# Side-chain swaps in a minibinder against a Paracoccaceae secreted protein

The target is a secreted protein from Paracoccaceae, possibly one domain of it: MKLQIAALWLICAGPVWADAPIFVLDQTQLPFDLGPGAPANSPARQGNSPSAAANSSASGANSSSAYANSPRNPENAKRVLFTREGDVVGYYAENGSGTLNLFTLGGKRALYRPKGTKSLFSSTGDWCGTVAAAEAGGFAFGVTRKCASLLLN

The starting minibinder has 71 residues: GPEIKVIRGPGRVSVVVDTGGEFIFIFNVPAESDSPEAKQRAKEDLAKLFRALLPEELFNLAMEAVEEFLS

Co-folded model of the target and the binder:
């Protein structure tokens, strides 16, 4: 009787996964100029610090209390962050000093890209990934899984 | 395998690439209409951003998904 249950479980639980290659991407697989080893991207660079005035979440320029960064500003609906299912979970806006801020839907500043770097950082100064921009206004983000979770709260 | 999803939103084409590895990649480009010209521009903008962040194997998969979606 228990052997029949185990056999039925194996039949039901055993789909074939024969097709997809496994891609494991970590920061050592990024080009050097995108990773934290490049001096411009370093967590140790003073200009990248979350306590630097240009990057501080306490600054009005980096806060959703400013209308330019408000979740109520309809321009921010064009610059969205989303899940793999397409659900919007946040948005982004540049301040007037070259800092790009990434906000939750509630307007909490979760991540930022300082001026002069391609790197994303958390509010505690952890390296969280990389950003690219296109001339036509497109943005791309490569975000670590740990830091991506900060956008869900 | 990698999950690659292309999404059409208001005024935008977006792509997520999730390999199950350390990173989730999110791409967001303007696309103001569904004209052939706007689709071609969105493909070109996405290709530039993919080339900036993705290794060749992921670039090829992402471009294939975009070409199919916008065809």
């Amino acid at each position: 009787m228990k052997l029949q249950i185990a056999a039925l479980w194996l039949i039901c639980a055993g789909p074939v996964w024969a097709d997809a290659p496994i891609f494991v991407l970590d920061q050592t697989q990024l080009p050097f100029d995108l990773g934290p080893g490049a001096p411009a991207n370093s967590p140790a660079r003073q200009g990248n610090s979350p306590s630097a005035a240009a990057n501080s979440s306490a600054s009005g320029a980096n806060s959703s209390s400013a209308y330019a960064n408000s979740p109520r500003n309809p321009e921010n609906a064009k610059r969205v962050l989303f899940t793999r299912e397409g659900d919007v979970v946040g948005y982004y806006a540049e301040n007037g000093s070259g800092t790009l801020n990434l906000f939750t839907l509630g307007g909490k500043r979760a991540l930022y890209r300082p001026k002069g770097t391609k790197s994303l950082f958390s509010s505690t100064g952890d390296w969280c990934g990389t950003v690219a921009a296109a001339e036509a206004g497109g943005f791309a983000f490569g975000v670590t899984r740990k830091c991506a979770s900060l956008l869900l709260n | 395998g990698p999950e690659i999803k292309v999404i059409r939103g208001p005024g935008r084409v977006s792509v997520v690439v999730d390999t199950g590895g350390e990173f989730i990649f999110i791409f967001n480009v303007p696309a103001e209409s569904d004209s052939p010209e706007a689709k071609q521009r969105a493909k070109e903008d996405l290709a530039k951003l993919f080339r900036a962040l993705l290794p060749e194997e992921l670039f090829n998969l992402a471009m294939e998904a975009v070409e199919e979606f916008l065809s």

The binder's third strand pairs with the target's strand from F139 to V143. Its first two strands cover target V80 to E85, its first helix lies against target A132 and A140, and its second meets target F23. All structures and binding effects here come from computation, not from experiment. Each variant is compared with the parent, the best design so far.

## 1. L53→Y

L53→Y is predicted to bind far worse. In the first helix, leucine packs on target A132, A140 and F141. Tyrosine reaches target T130 and hydrogen-bonds to the backbone of V131 and A132, but loses F141, while binder L49 and I26 also lose packing. The ring probably crowds the site.

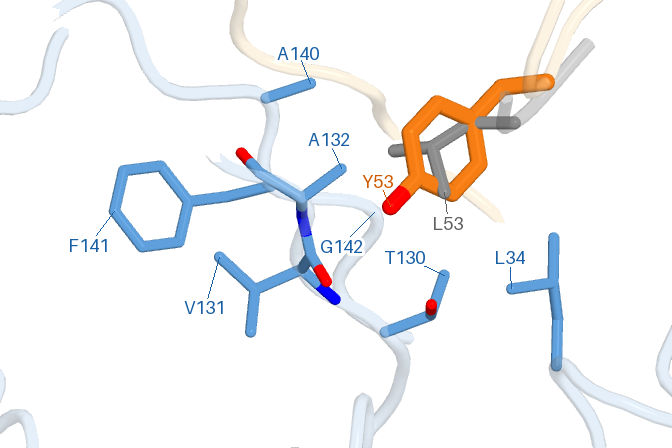
L53→Y near target T130, A132 and A140, with the old side chain gray, the new one orange and target residues blue. Throughout, dashed lines are the polar contacts of just the one model drawn; the text counts only contacts that most of the models share.

## 2. F23→W

F23→W underperforms badly in silico. This third-strand phenylalanine sits among target D26, Q27, L30, W127, V143 and T144. Tryptophan adds contacts but gives up T144, and binder E22 loses its backbone bond to target L25. The larger ring may disturb the pairing beside it.

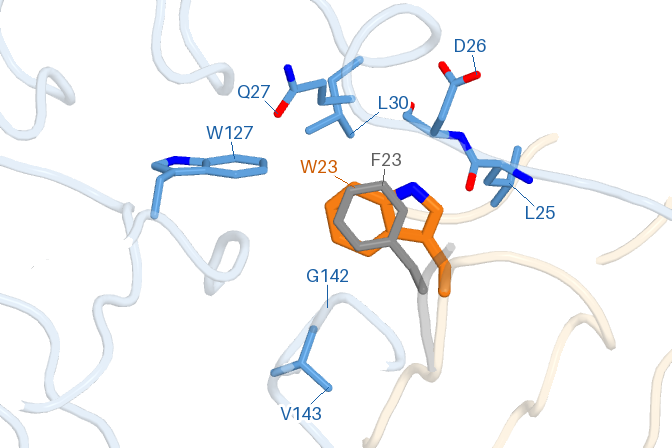
F23→W among target L25, D26, L30 and W127.

## 3. G20→D/G21→D

With G20→D/G21→D, predicted affinity is much lower. In this loop, D20 gains a salt bridge to target R84, while D21 keeps the backbone bond to R145 and adds one to L25. These gains do not explain the result; the turn may need glycine's flexibility at either position.

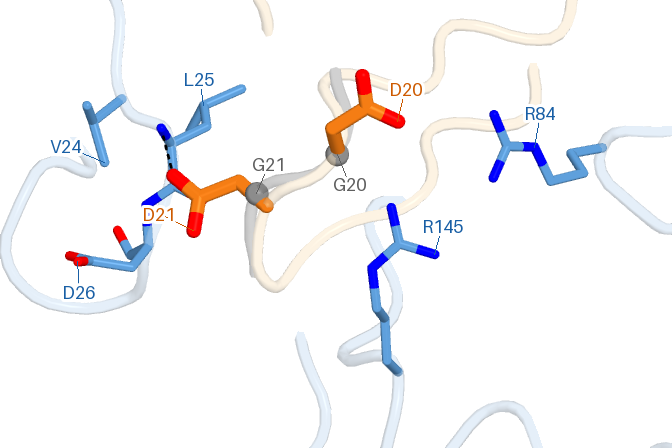
G20→D/G21→D near target L25, R84 and R145, with the old binder laid onto the new pose.

## 4. K5→Q/A52→N

K5→Q/A52→N is predicted to bind much worse. The first-strand lysine packs on target E85 and bonds to its backbone, whereas glutamine only grazes it. In the first helix, N52 brings a polar group against target A132. Binder N28 also loses its hydrogen bond to target Y92. Either swap could be responsible.

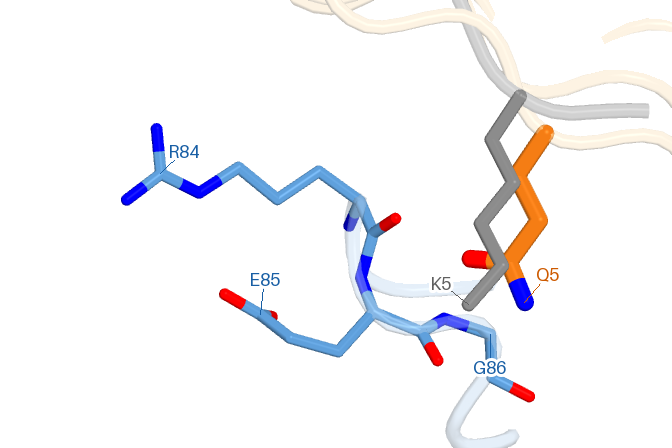
K5→Q beside target R84, E85 and G86.

## 5. G21→S/L53→F

G21→S/L53→F strongly underperforms in silico and yields no reliable model of the complex. The swaps alter the loop bonded to target R145 and the helix position facing A132 and A140, and this variant cannot separate them.

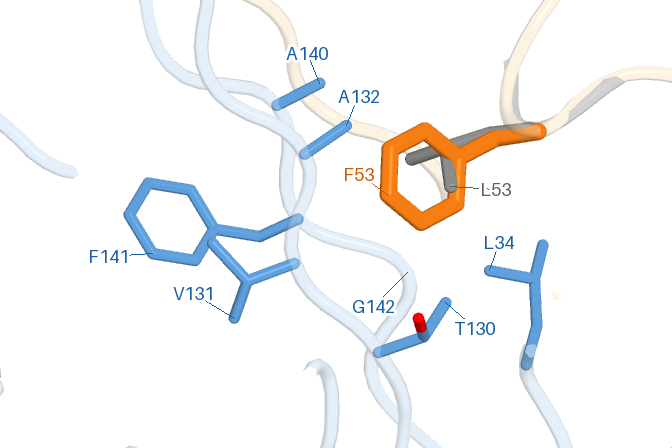
L53→F near target A132, A140 and F141, with the variant laid onto the parent's pose.

## 6. L53→F

L53→F alone is predicted to bind far worse, again with no dependable pose. It is enough to account for the previous result, leaving the effect of G21→S unknown. As with tyrosine, a rigid ring seems too bulky here.

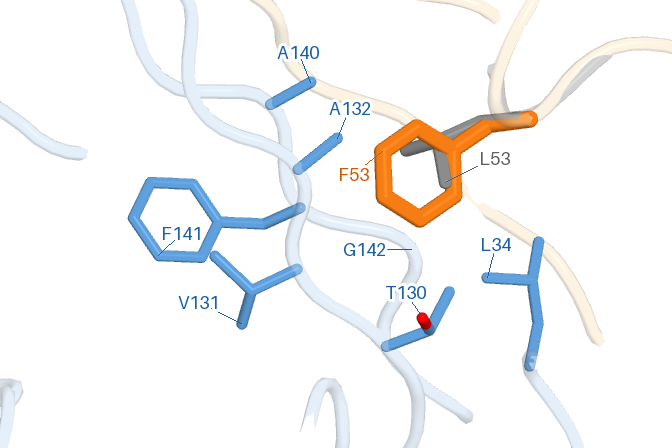
L53→F near target T130, A132 and A140, with the variant laid onto the parent's pose.

## 7. I26→H

I26→H is predicted to bind better. In the third strand, isoleucine packs on target F82 and pairs with the backbone of F141. Histidine keeps that pairing, packs on F141 and hydrogen-bonds to the backbone of F82. It probably helps by tying the two target strands together through a bond that isoleucine's side chain cannot make. This variant becomes the parent.

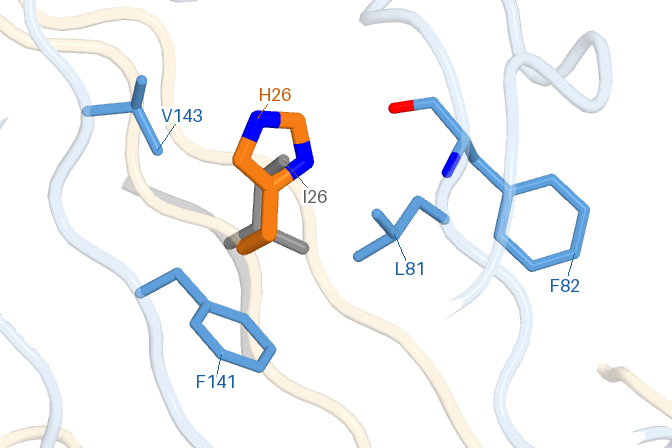
I26→H with target L81, F82, F141 and V143.

## 8. V16→N/L49→A

Predicted affinity falls sharply with V16→N/L49→A. The first-helix leucine covers target A132 to A134 and G138 to A140, a surface that alanine hardly reaches. In the second strand, N16 bonds to the backbone of target F82 but loses valine's packing on T83 and R84. Lost nonpolar contact at either position could explain the drop.

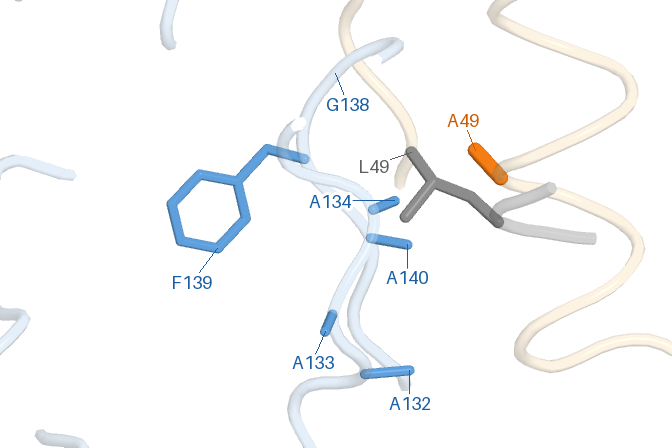
L49→A over target A132, A134 and A140.

## 9. N28→V

N28→V underperforms in silico. Valine keeps the third strand's backbone pairing with target F139 and still packs on Y92, but cannot hydrogen-bond to it. Binder E32 also loses its salt bridge to target K78. The position appears to need a polar side chain.

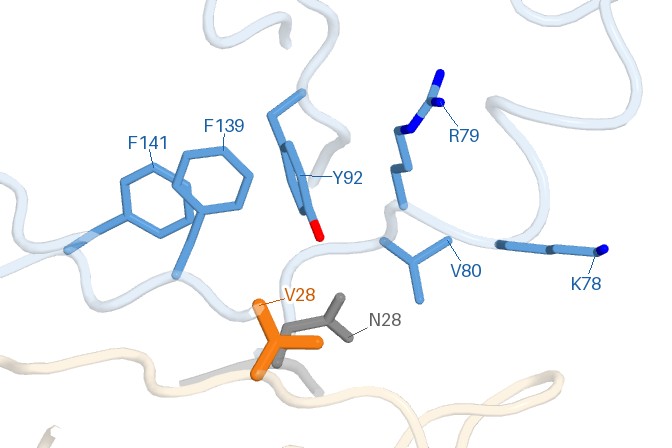
N28→V near target K78, Y92 and F139.

## 10. F23→L

F23→L leaves predicted affinity about the same. Leucine keeps target D26, L30 and T144 but loses Q27, W127, G142 and V143. A new backbone bond to target L25, with further bonds from binder T19 and E22, may compensate. The parent keeps phenylalanine.

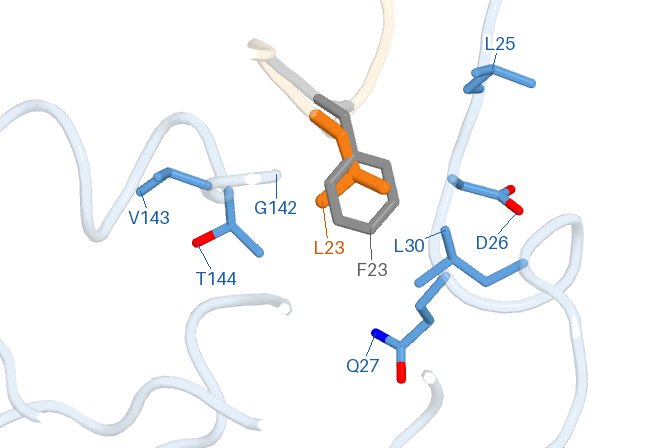
F23→L among target L25, D26, L30 and T144.

## 11. L53→N

L53→N is predicted to bind worse. Asparagine makes only faint contact with target A132 and A140, where leucine packs. Taken with the aromatic swaps, this suggests that the site wants a medium-sized nonpolar side chain.

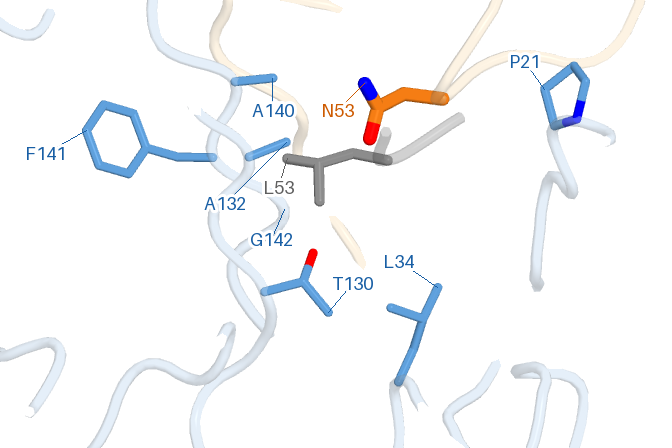
L53→N facing target A132 and A140.

## 12. P10→A/E22→K

For P10→A/E22→K, predicted affinity is far lower. K22 keeps the loop's backbone bonds to target L25 and R145, but loses glutamate's packing on T144 and its bond to Q27's backbone. It also puts positive charge near R145. P10 only brushes target A77 and K78, though it may stiffen its own turn, so neither swap can be singled out.

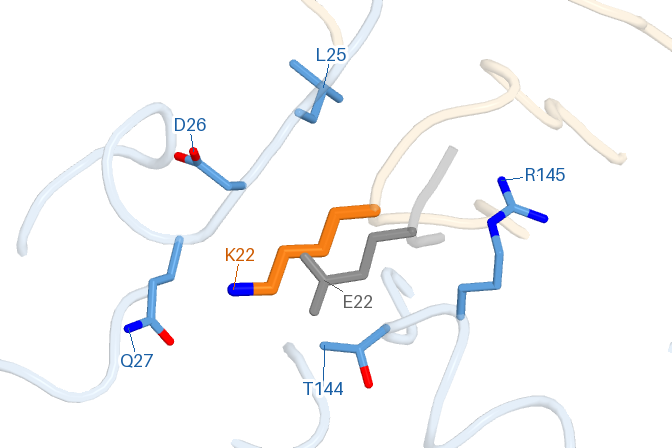
E22→K near target D26, Q27, T144 and R145.

## 13. L58→P

L58→P underperforms by a wide margin in silico, with no trustworthy pose. Leucine packs on target F23 from the second helix. Proline lacks a backbone NH and probably distorts that helix.

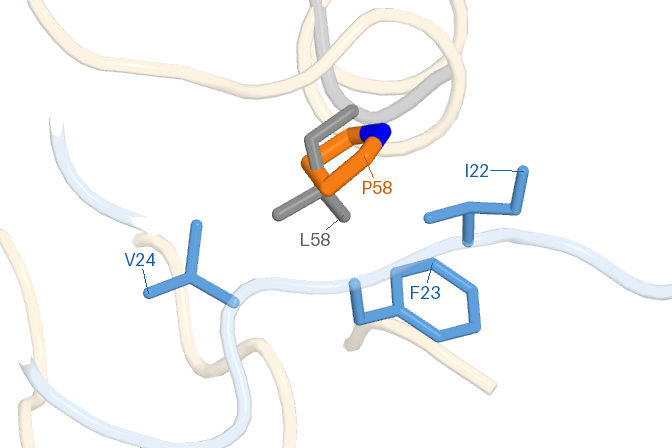
L58→P near target I22, F23 and V24, with the variant laid onto the parent's pose.

## 14. I7→V/F23→H

I7→V/F23→H is predicted to bind far worse, and its placement on the target is uncertain. Valine shortens a first-strand side chain that packs on target F82 and G86. Histidine brings polarity to the site by target L30 and W127, where nonpolar leucine is tolerated. That is a plausible cause, but neither swap is tested alone.

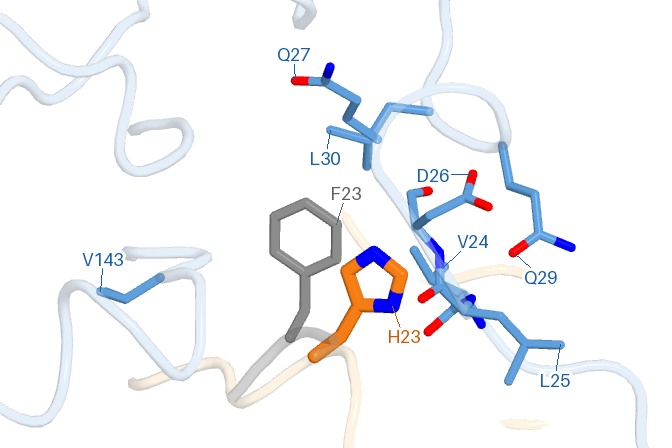
F23→H near target L25, D26 and L30, with the variant laid onto the parent's pose.

## 15. R12→Q/K48→E

R12→Q/K48→E outperforms the parent in silico. In the second strand, arginine lies near the like charge of target R79; glutamine removes that likely repulsion, packs on K78 and V80, and bonds to the backbone of R79 and V80. In the first helix, K48 has no lasting target contact, whereas glutamate packs on A134 and bonds to the backbone of E135. Either may contribute, and both pass into the new parent.

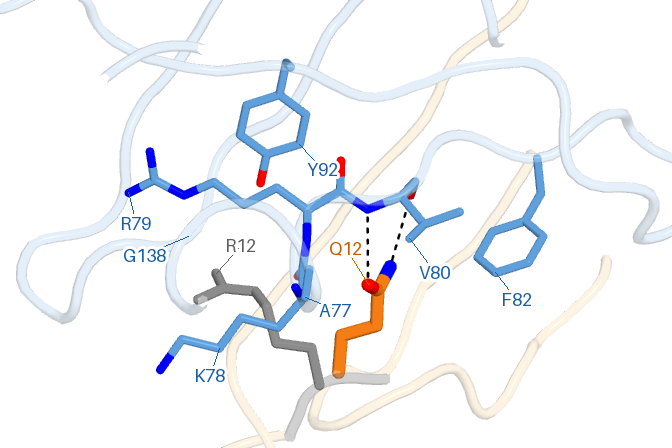
R12→Q beside target K78, R79 and V80.

## 16. T19→K/P55→W

T19→K/P55→W lowers predicted affinity. Loop residue 19 packs on target F23 either way. Proline 55, between the helices, rests on target L25, while tryptophan finds no stable contact. Binder E3 also loses its salt bridge to target R84. These losses may matter, but cannot be assigned to one swap.

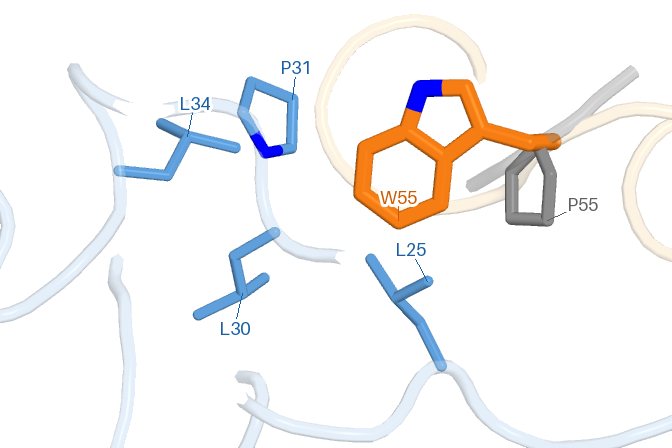
P55→W near target L25, L30 and L34.

## 17. Q12→D

Q12→D is predicted to bind much worse. Aspartate still packs on target K78, but loses the packing on V80 and the backbone bonds to R79 and V80. Binder N28 also loses its bond to K78's backbone. Glutamine's reach and hydrogen-bond donor seem more useful than a charge complementary to target K78 and R79.

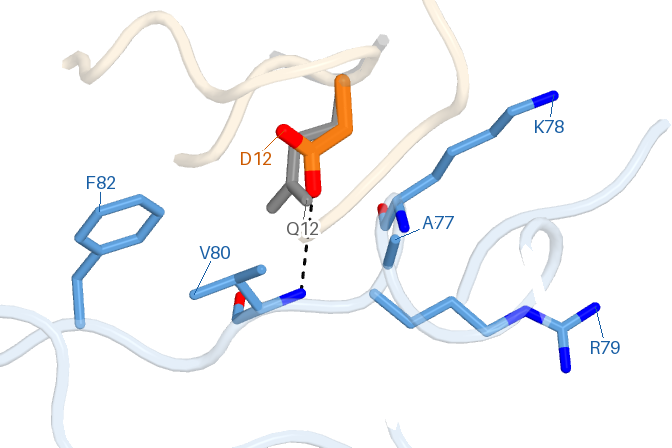
Q12→D beside target K78, R79 and V80.

## What the target wants

The best design is variant 15, carrying R12→Q/I26→H/K48→E: GPEIKVIRGPGQVSVVVDTGGEFIFHFNVPAESDSPEAKQRAKEDLAELFRALLPEELFNLAMEAVEEFLS

It is predicted to bind far better than the start, with a confidently modelled interface.

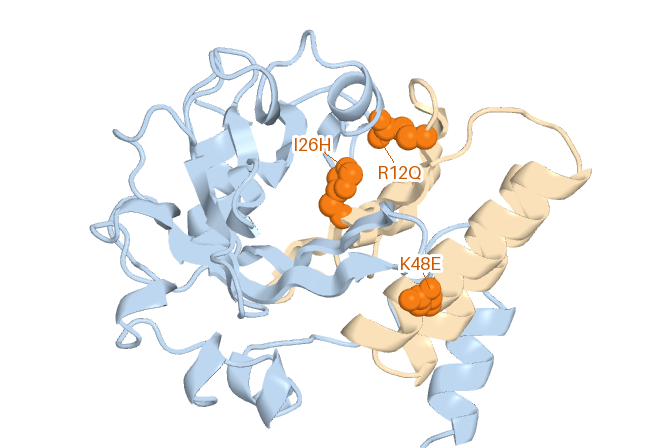
The final complex, with the target pale blue, the binder pale orange and side chains changed from the start as orange spheres.

The predictions favor a strand paired with target F139 to V143, supported by polar side chains that make specific hydrogen bonds: binder H26 to the backbone of target F82, N28 to Y92, and Q12 to the backbone of R79 and V80. They favor medium-sized nonpolar packing elsewhere, with leucine at binder 53 against target A132 and A140, and phenylalanine or leucine at binder 23 by target L30. Binder K5, V16, E22, E48 and L49 also carry contacts, though each is tested only in a paired swap.

The modelled results argue against aromatic rings or asparagine at binder 53, tryptophan at 23, valine at 28, aspartate at 12, proline at 58 and replacing both glycines at 20 and 21 with aspartate. Added contacts or complementary charge alone do not ensure higher predicted affinity.